Side-chain chemistry of a minibinder against high molecular weight rubredoxin

The chemical problem at this site on high molecular weight rubredoxin from Bacillota was to cover exposed methionine, isoleucine and aromatic side chains while accommodating the charged residues and backbone groups among them. All structures and binding outcomes here came from computation, and none was measured.

Target sequence: MLDLQAFFKMSYGLYVLSSAFDGKQNGCIVNTVTQVTAEPPKVAVAVSKQNLTTSLIERSGLFNAVALTEEATMDLIGRFGFRSGREEDKFAGIPHGADANGVWYPTETASAMFSCKVIDKLDLDTHVLFVGKSIEAVKLSDAPVMTYDYYHKVKKGETPPNAPSYKKPAEKHGWRCKVCGYIYEGEELPPDFICPICKKDASFFERI

Starting binder, 77 residues: SDWEELFRFMIPLLDRLGEPGFLDLIQRLARGDDSALRDYGVDPDDPRAQAMAAMARHADEQDIEILMFVLQYYANR

Here is the predicted structure of the unmutated complex.
Amino acid sequence: MLDLQAFFKMSYGLYVLSSAFDGKQNGCIVNTVTQVTAEPPKVAVAVSKQNLTTSLIERSGLFNAVALTEEATMDLIGRFGFRSGREEDKFAGIPHGADANGVWYPTETASAMFSCKVIDKLDLDTHVLFVGKSIEAVKLSDAPVMTYDYYHKVKKGETPPNAPSYKKPAEKHGWRCKVCGYIYEGEELPPDFICPICKKDASFFERI
Amino acid sequence: SDWEELFRFMIPLLDRLGEPGFLDLIQRLARGDDSALRDYGVDPDDPRAQAMAAMARHADEQDIEILMFVLQYYANR
């Protein structure tokens, strides 16, 4: 049995993964970068097969990973992490550098960059796991790195109890699904209402 | 930026719907079910709602997980 909340106990950073091939540069947001050996330093990353960056890595045998600082902006993360349905040059108008292999990487709010040559890969059906030998590792900033640890400590709007400015969560109104926690915010629950999350009917809701 | 505007639109929506509600909205939009907007009280004619739907259609499950983290990260800053 898989408790899906158990996976939130895993620690992650947030990275811009980039690569280049045949004059094209692209990147994406990943949370799967990890160092797997120290000498020589080897770095693993899993990335979706649907991502253009994956095809660039496969064709070039190169990737660059930038660890983002806590100061990373919504624009940077949105630009690299998500698609608007329009093709856009993700590096347009942002500061970037080129590593020793000519792969571009963002430099604003970058903590460190790792330039890697792929030495192996594993097909994971939806994703490819790349393992690369790091040929450059450069510290770019002393600013704290962005990690999922902050998210876990303040998850669902709760401040950890020992925080100096602990605040009670905002009071929710309406009707709560007893199965999944969805909140219908209307004053009256329609008798034929179906929870949009778990599909349970109105009998599973309670007034809050 | 356009992304900042979109995230600032989604942050209050995540707070209002909760994680399960927002996740269902995004997953339905990812499948092309835009009726989810009205079901969750989102104006389908709002350009920000249309941008959210367009983004969701290109997102896989890992992208959605990262989105949930990012929205909560900025909501708490």
């Amino acid at each position: 049995m898989l408790d899906l909340q158990a996976f939130f106990k895993m620690s992650y950073g947030l990275y811009v993964l980039s690569s280049a091939f045949d004059g094209k540069q692209n990147g994406c947001i990943v949370n799967t970068v990890t160092q797997v050996t120290a000498e020589p330093p080897k770095v693993a990353v899993a990335v979706s097969k649907q991502n253009l960056t994956t095809s660039l890595i496969e064709r070039s045998g190169l990737f660059n990973a930038v660890a983002l600082t806590e100061e990373a902006t919504m624009d940077l993360i949105g630009r690299f992490g998500f698609r608007s349905g329009r093709e856009e040059d993700k590096f347009a108008g942002i500061p970037h550098g080129a590593d020793a292999n000519g792969v571009w990487y963002p430099t604003e709010t970058a903590s460190a960059m790792f330039s890697c040559k792929v030495i192996d890969k594993l097909d994971l059906d939806t994703h490819v796991l790349f393992v690369g030998k790091s040929i450059e590792a450069v510290k770019l900033s002393d600013a704290p790195v962005m990690t999922y640890d902050y998210y876990h400590k303040v998850k669902k709007g709760e401040t950890p109890p020992n925080a100096p400015s602990y605040k009670k969560p905002a009071e929710k109104h309406g009707w709560r699904c007893k199965v999944c926690g969805y909140i219908y915010e209307g004053e009256e629950l329609p008798p034929d209402f179906i929870c949009p999350i778990c599909k349970k009917d109105a009998s599973f809701f309670e007034r809050i | 930026s356009d992304w900042e505007e979109l995230f600032r639109f989604m942050i209050p929506l995540l707070d209002r719907l909760g994680e399960p509600g927002f996740l269902d909205l995004i997953q339905r939009l990812a499948r092309g079910d835009d009726s989810a907007l009205r079901d969750y009280g989102v104006d389908p004619d709002d350009p920000r709602a249309q941008a959210m739907a367009a983004m969701a259609r290109h997102a896989d499950e890992q992208d959605i997980e990262i989105l949930m983290f990012v929205l909560q990260y900025y909501a708490n800053r």

The binder met the target mainly through its first and fifth helices. Each trial was made on the running best, initially this starting design, and compared with it.

The first trial changed two residues in the binder's fifth helix: Leu67 to Phe and Gln72 to Arg. The leucine had rested on target Phe82, and the glutamine had hydrogen-bonded to target Tyr151. Predicted binding was weaker. Phe67 still met Phe82, but Arg72 only grazed target Phe8, and the binder shifted. The lost hydrogen bond may have mattered, though neither change was tested alone.

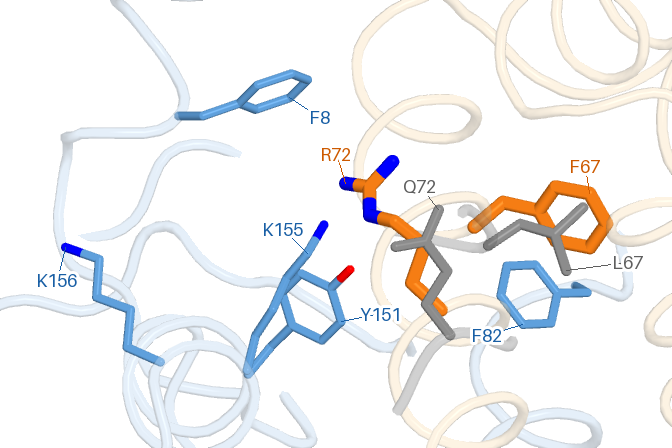
Binder Leu67 to Phe and Gln72 to Arg near target Phe8, Phe82 and Tyr151, with old side chains gray, new ones orange and target residues blue. These views use one predicted model apiece and draw its polar contacts as dashes; the discussion ignores those that don't recur across predictions.

Next came Phe7 to Trp in the binder's first helix, where the phenyl ring had covered target Met74, Gly78 and Phe82. This weakened predicted binding. Tryptophan kept those contacts and hydrogen-bonded to the Met74 backbone, but binder Glu4 and Arg8 lost hold of that methionine. The larger ring probably nudged the helix out of place.

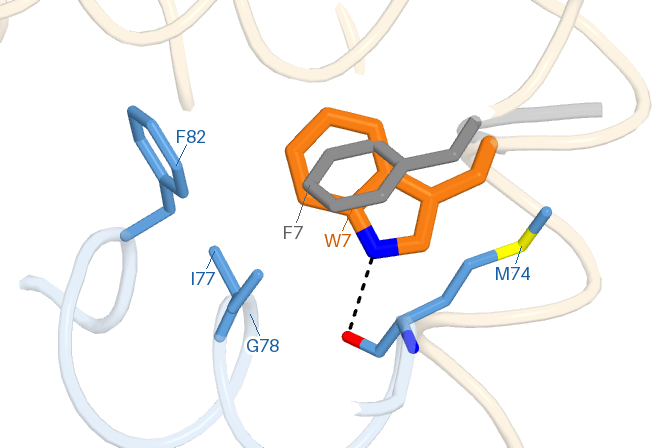
Binder Phe7 to Trp beside target Met74, Ile77, Gly78 and Phe82.

Tyr40 to Ile was paired with His58 to Arg. Binder Tyr40 had no consistent partner, while His58, in the fourth helix, lay against target Arg83 and Gly85. Modelled binding came out weaker. Ile40 found no partner either, and Arg58 traded the histidine's packing for a hydrogen bond to the target Phe82 backbone. A cation may have been unwelcome so near Arg83.

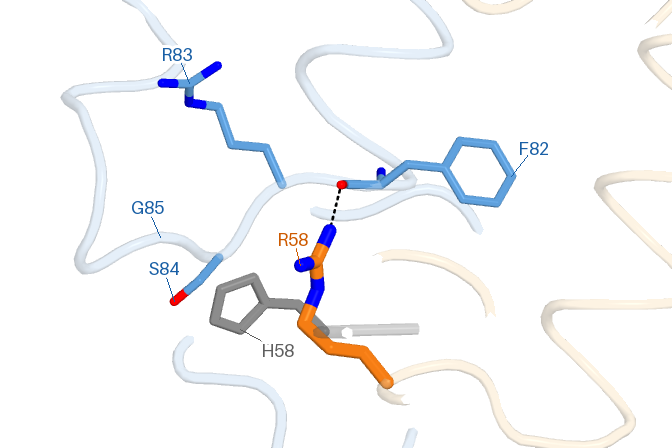
Binder His58 to Arg beside target Phe82, Arg83, Ser84 and Gly85.

Another trial combined Leu67 to Ile with Tyr74 to Pro. Binder Leu67 had touched target Phe82, and binder Tyr74 had lain on target Met74 and Ile77 while hydrogen-bonding to the Ala72 backbone. Predicted binding was much weaker, and the binder could not be placed reliably. Proline, which removes the ring and disrupts helices, was the likelier culprit, though β-branched isoleucine also suits helices less well than leucine.

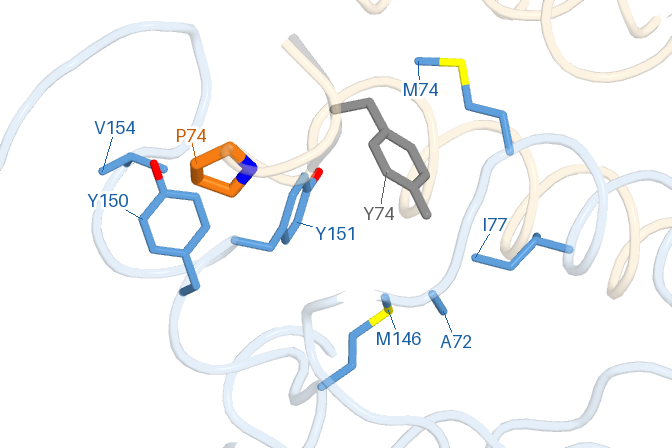
Binder Tyr74 to Pro, laid onto the earlier design's pose, near target Ala72, Met74 and Ile77.

At the binder's N-terminus, Ser1 to Asn replaced a hydrogen-bond partner of target Asp75. Predicted binding hardly moved, so serine stayed. Asparagine only brushed Asp75, suggesting that this exposed bond contributed little.

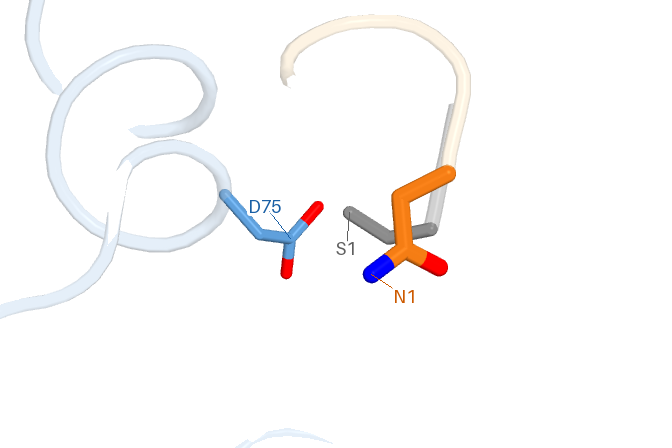
Binder Ser1 to Asn beside target Asp75.

Phe7 to Tyr was tried with Arg77 to Glu. Binder Phe7 had sat on target Met74, Gly78 and Phe82, and the terminal Arg77 had hydrogen-bonded to the target Glu70 backbone. The pair gave much weaker predicted binding. Tyr7 kept the ring's contacts in a shifted pose, while Glu77 abandoned Glu70 for a salt bridge with target Lys155. Partly burying a hydroxyl, or bringing an acid toward an acidic loop, could each have been costly.

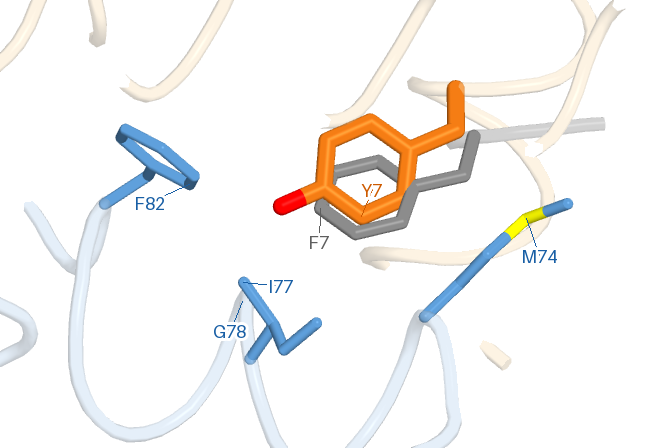
Binder Phe7 to Tyr beside target Met74, Ile77, Gly78 and Phe82.

In the binder's second helix, Pro20 to Glu altered a residue that had leaned on target Ile197. Computed binding was about the same, and proline was retained. Glutamate made no lasting contact, so the original one was probably peripheral.

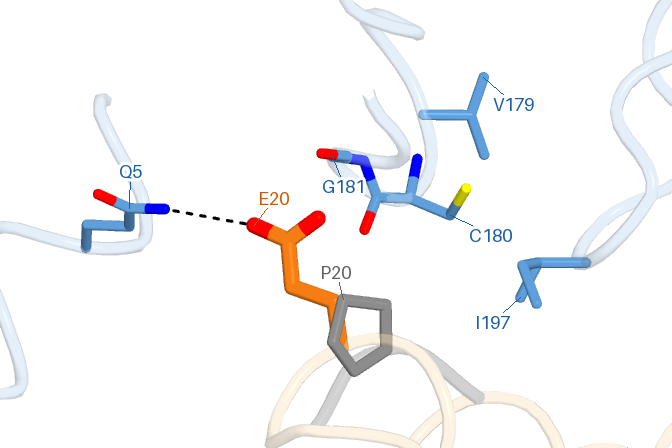
Binder Pro20 to Glu near target Val179, Cys180 and Ile197.

Arg8 to Gln and Tyr74 to His changed two binder residues that touched target Met74, the tyrosine also reaching Ile77 and the Ala72 backbone. The prediction was for weaker binding. Gln8 still met the methionine, and His74 touched it and target Thr73 but lost Ile77 and the hydrogen bond. A smaller, more polar ring plausibly covered this greasy patch less well, although Gln8 may have contributed.

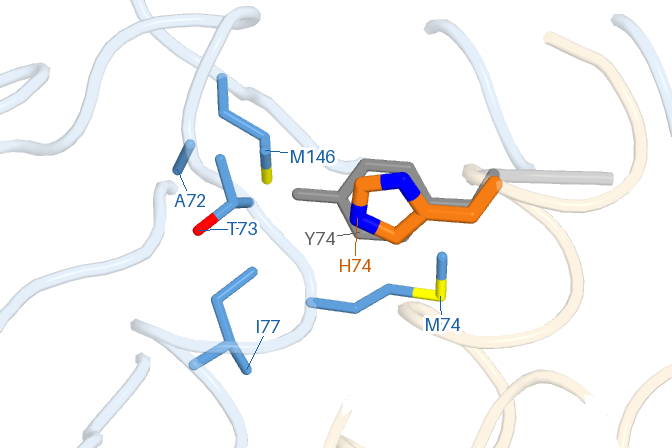
Binder Tyr74 to His beside target Ala72, Thr73, Met74 and Ile77.

Trp3 to Leu, in the binder's first helix, replaced an indole that spanned target Gly78, Arg79, Phe82, Arg83 and Ser84. Binding was predicted to be weaker. Leucine reached only Gly78 and Arg83, and binder His58 slipped off its own partners. This stretch seemed to need a broad, flat side chain.

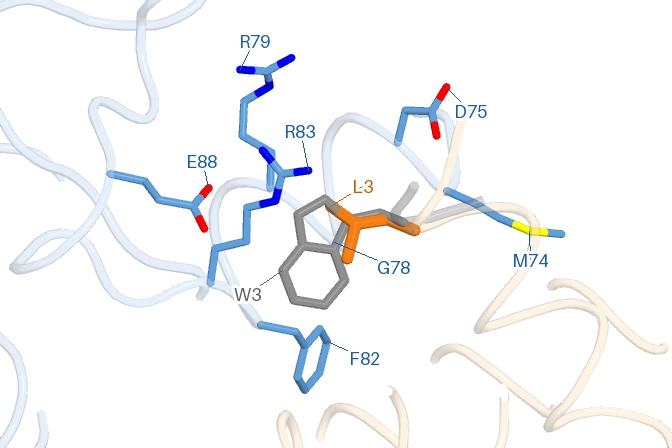
Binder Trp3 to Leu near target Gly78, Arg79, Phe82 and Arg83.

Leu67 to Thr, made alone, changed one of the binder's contacts with target Phe82. Predicted binding weakened. Threonine scarcely reached the ring, and binder Phe7 lost target Gly78 as the pose moved. A short, polar side chain probably left the aromatic surface poorly covered.

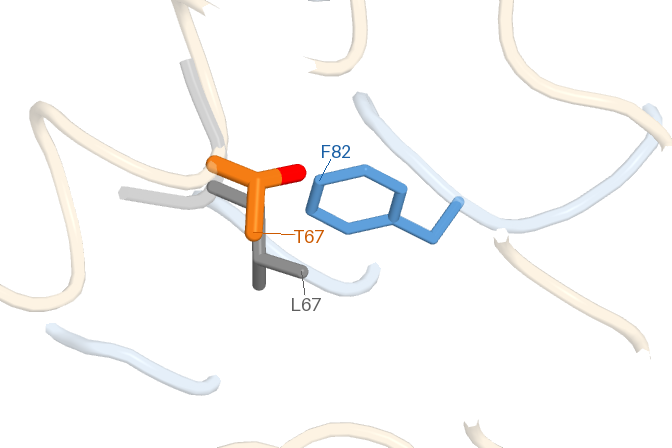
Binder Leu67 to Thr beside target Phe82.

Phe7 to Leu went in with Phe69 to Tyr. Binder Phe7 had covered target Met74, Gly78 and Phe82, while Phe69, in the fifth helix, lay across target Met146, Thr147, Tyr148 and Tyr151. Modelled binding became much weaker. Leu7 kept only Met74, and Tyr69 only Tyr148. Leucine likely lacked the reach and the hydroxyl may have fitted badly, but their separate costs were unknown.

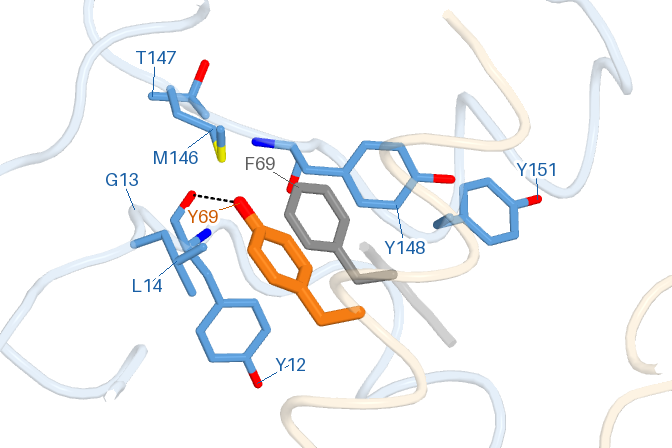
Binder Phe69 to Tyr near target Met146, Thr147, Tyr148 and Tyr151.

Asn76 to Glu, at the end of the binder's fifth helix, changed a residue that just skimmed target Tyr150. Predicted binding was essentially unchanged, and the change was dropped. Glutamate was equally distant, as might be expected at an exposed edge.

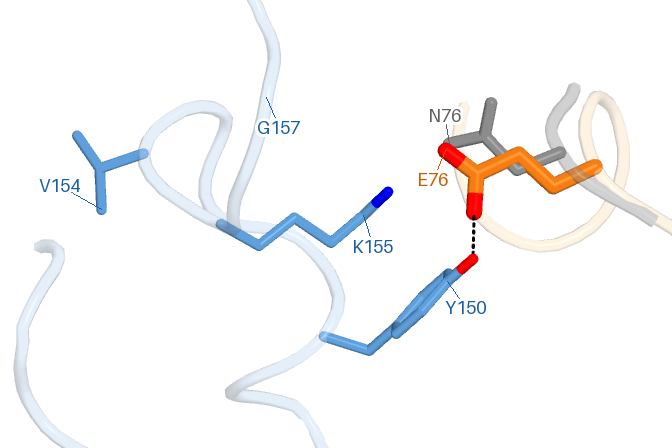
Binder Asn76 to Glu near target Tyr150, Val154 and Lys155.

Trp3 to Asn accompanied Leu67 to Met. Both original binder residues had touched target Phe82, with the tryptophan also covering Gly78, Arg79, Arg83 and Ser84. The result was weaker predicted binding. Met67 stayed on Phe82, whereas Asn3 kept only Gly78 and hydrogen-bonded to target Asp75. As with Leu3, binder His58 lost its packing, which pointed to the missing indole without clearing the methionine.

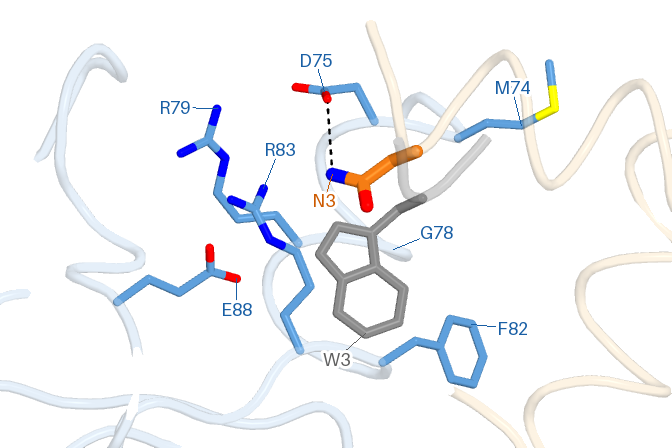
Binder Trp3 to Asn near target Asp75, Gly78, Phe82 and Arg83.

Asp63 to Gln and Tyr74 to Phe both lay in the binder's fifth helix. The aspartate had hardly reached target Gly81 and Phe82, and the tyrosine had contacted target Met74, Ile77 and the Ala72 backbone. Predicted binding was stronger, and this design became the running best. The longer, neutral Gln63 hydrogen-bonded to the Gly81 backbone and packed against Phe82. Phe74 gave up its hydrogen bond but, unlike histidine, kept Ile77 while adding target Thr73. Either change could have supplied the gain.

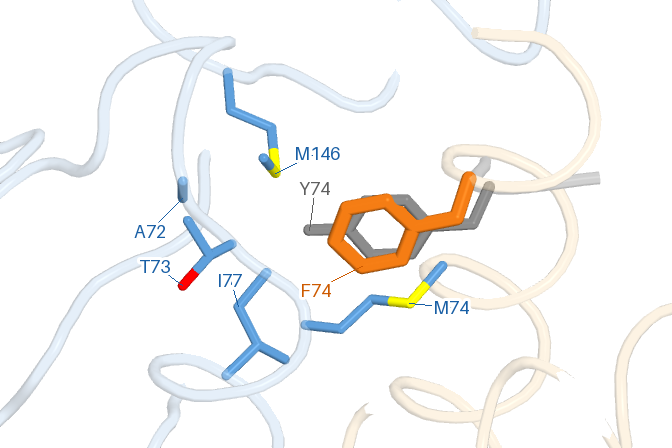
Binder Tyr74 to Phe beside target Ala72, Thr73, Met74 and Ile77.

On that background, Arg77 to Lys changed the binder's terminal residue, which by then hydrogen-bonded to the target Ala72 backbone. Computed binding stayed about level, so arginine remained. Lysine bonded to the target Glu70 backbone instead, suggesting that either cationic donor could serve this loop.

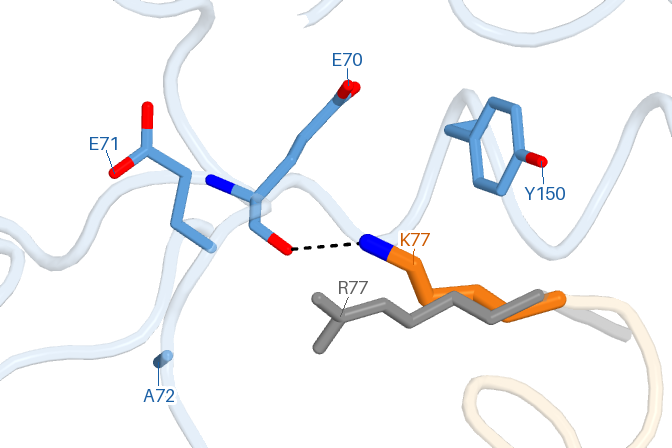
Binder Arg77 to Lys near target Glu70, Glu71 and Ala72.

Ile66 to Leu moved the branch point of a side chain in the binder's fifth helix that had touched target Ile29 and Val30. Binding was predicted to be stronger, and the change was kept. Leucine reached target Leu14, Ile29, Gly81, Phe82 and Tyr148. Its shape apparently filled this hydrophobic pocket better, outweighing contacts lost as the binder shifted, including the hydrogen bond from binder Asp60 to target Ser48.

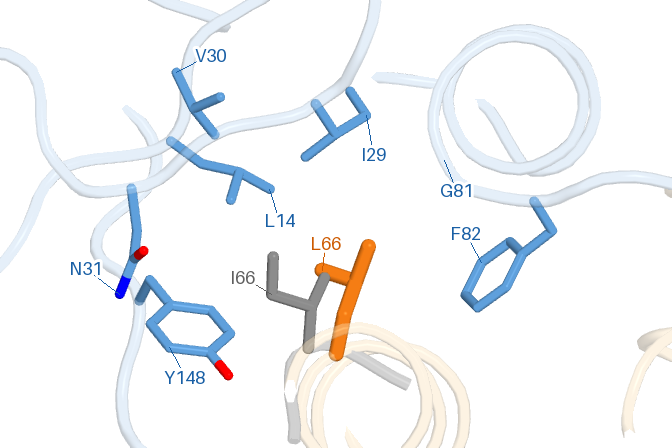
Binder Ile66 to Leu among target Leu14, Ile29, Gly81, Phe82 and Tyr148.

The best design overall carried Asp63 to Gln, Ile66 to Leu and Tyr74 to Phe. Its interface was modelled with confidence, and its predicted binding was much stronger than the starting design's.

Final binder: SDWEELFRFMIPLLDRLGEPGFLDLIQRLARGDDSALRDYGVDPDDPRAQAMAAMARHADEQQIELLMFVLQYFANR

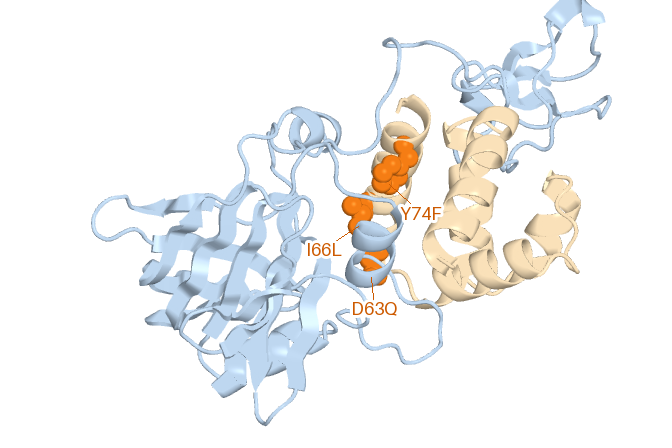
The whole final complex, with the target pale blue, the binder pale orange and side chains that differ from the start as orange spheres.

The predictions favored close hydrophobic coverage of target Phe82 and its surroundings. On the binder, that meant a broad Trp at position 3, Phe at 7, and Leu at both 66 and 67, each supported by a single-change trial. Evidence from paired changes also favored Gln63 reaching the target Gly81 backbone, Phe74 over target Met74 and Ile77, Phe69 against target Met146 to Tyr148, and retaining His58 and Gln72. Arg or Lys served at binder position 77, while positions 1, 20 and 76 tolerated the substitutions tried.

The predictions argued against shrinking binder Trp3, enlarging Phe7 or putting a short polar residue at 67, and less certainly against proline in the fifth helix or an acid at 77. New hydrogen bonds generally did not make up for disturbed packing.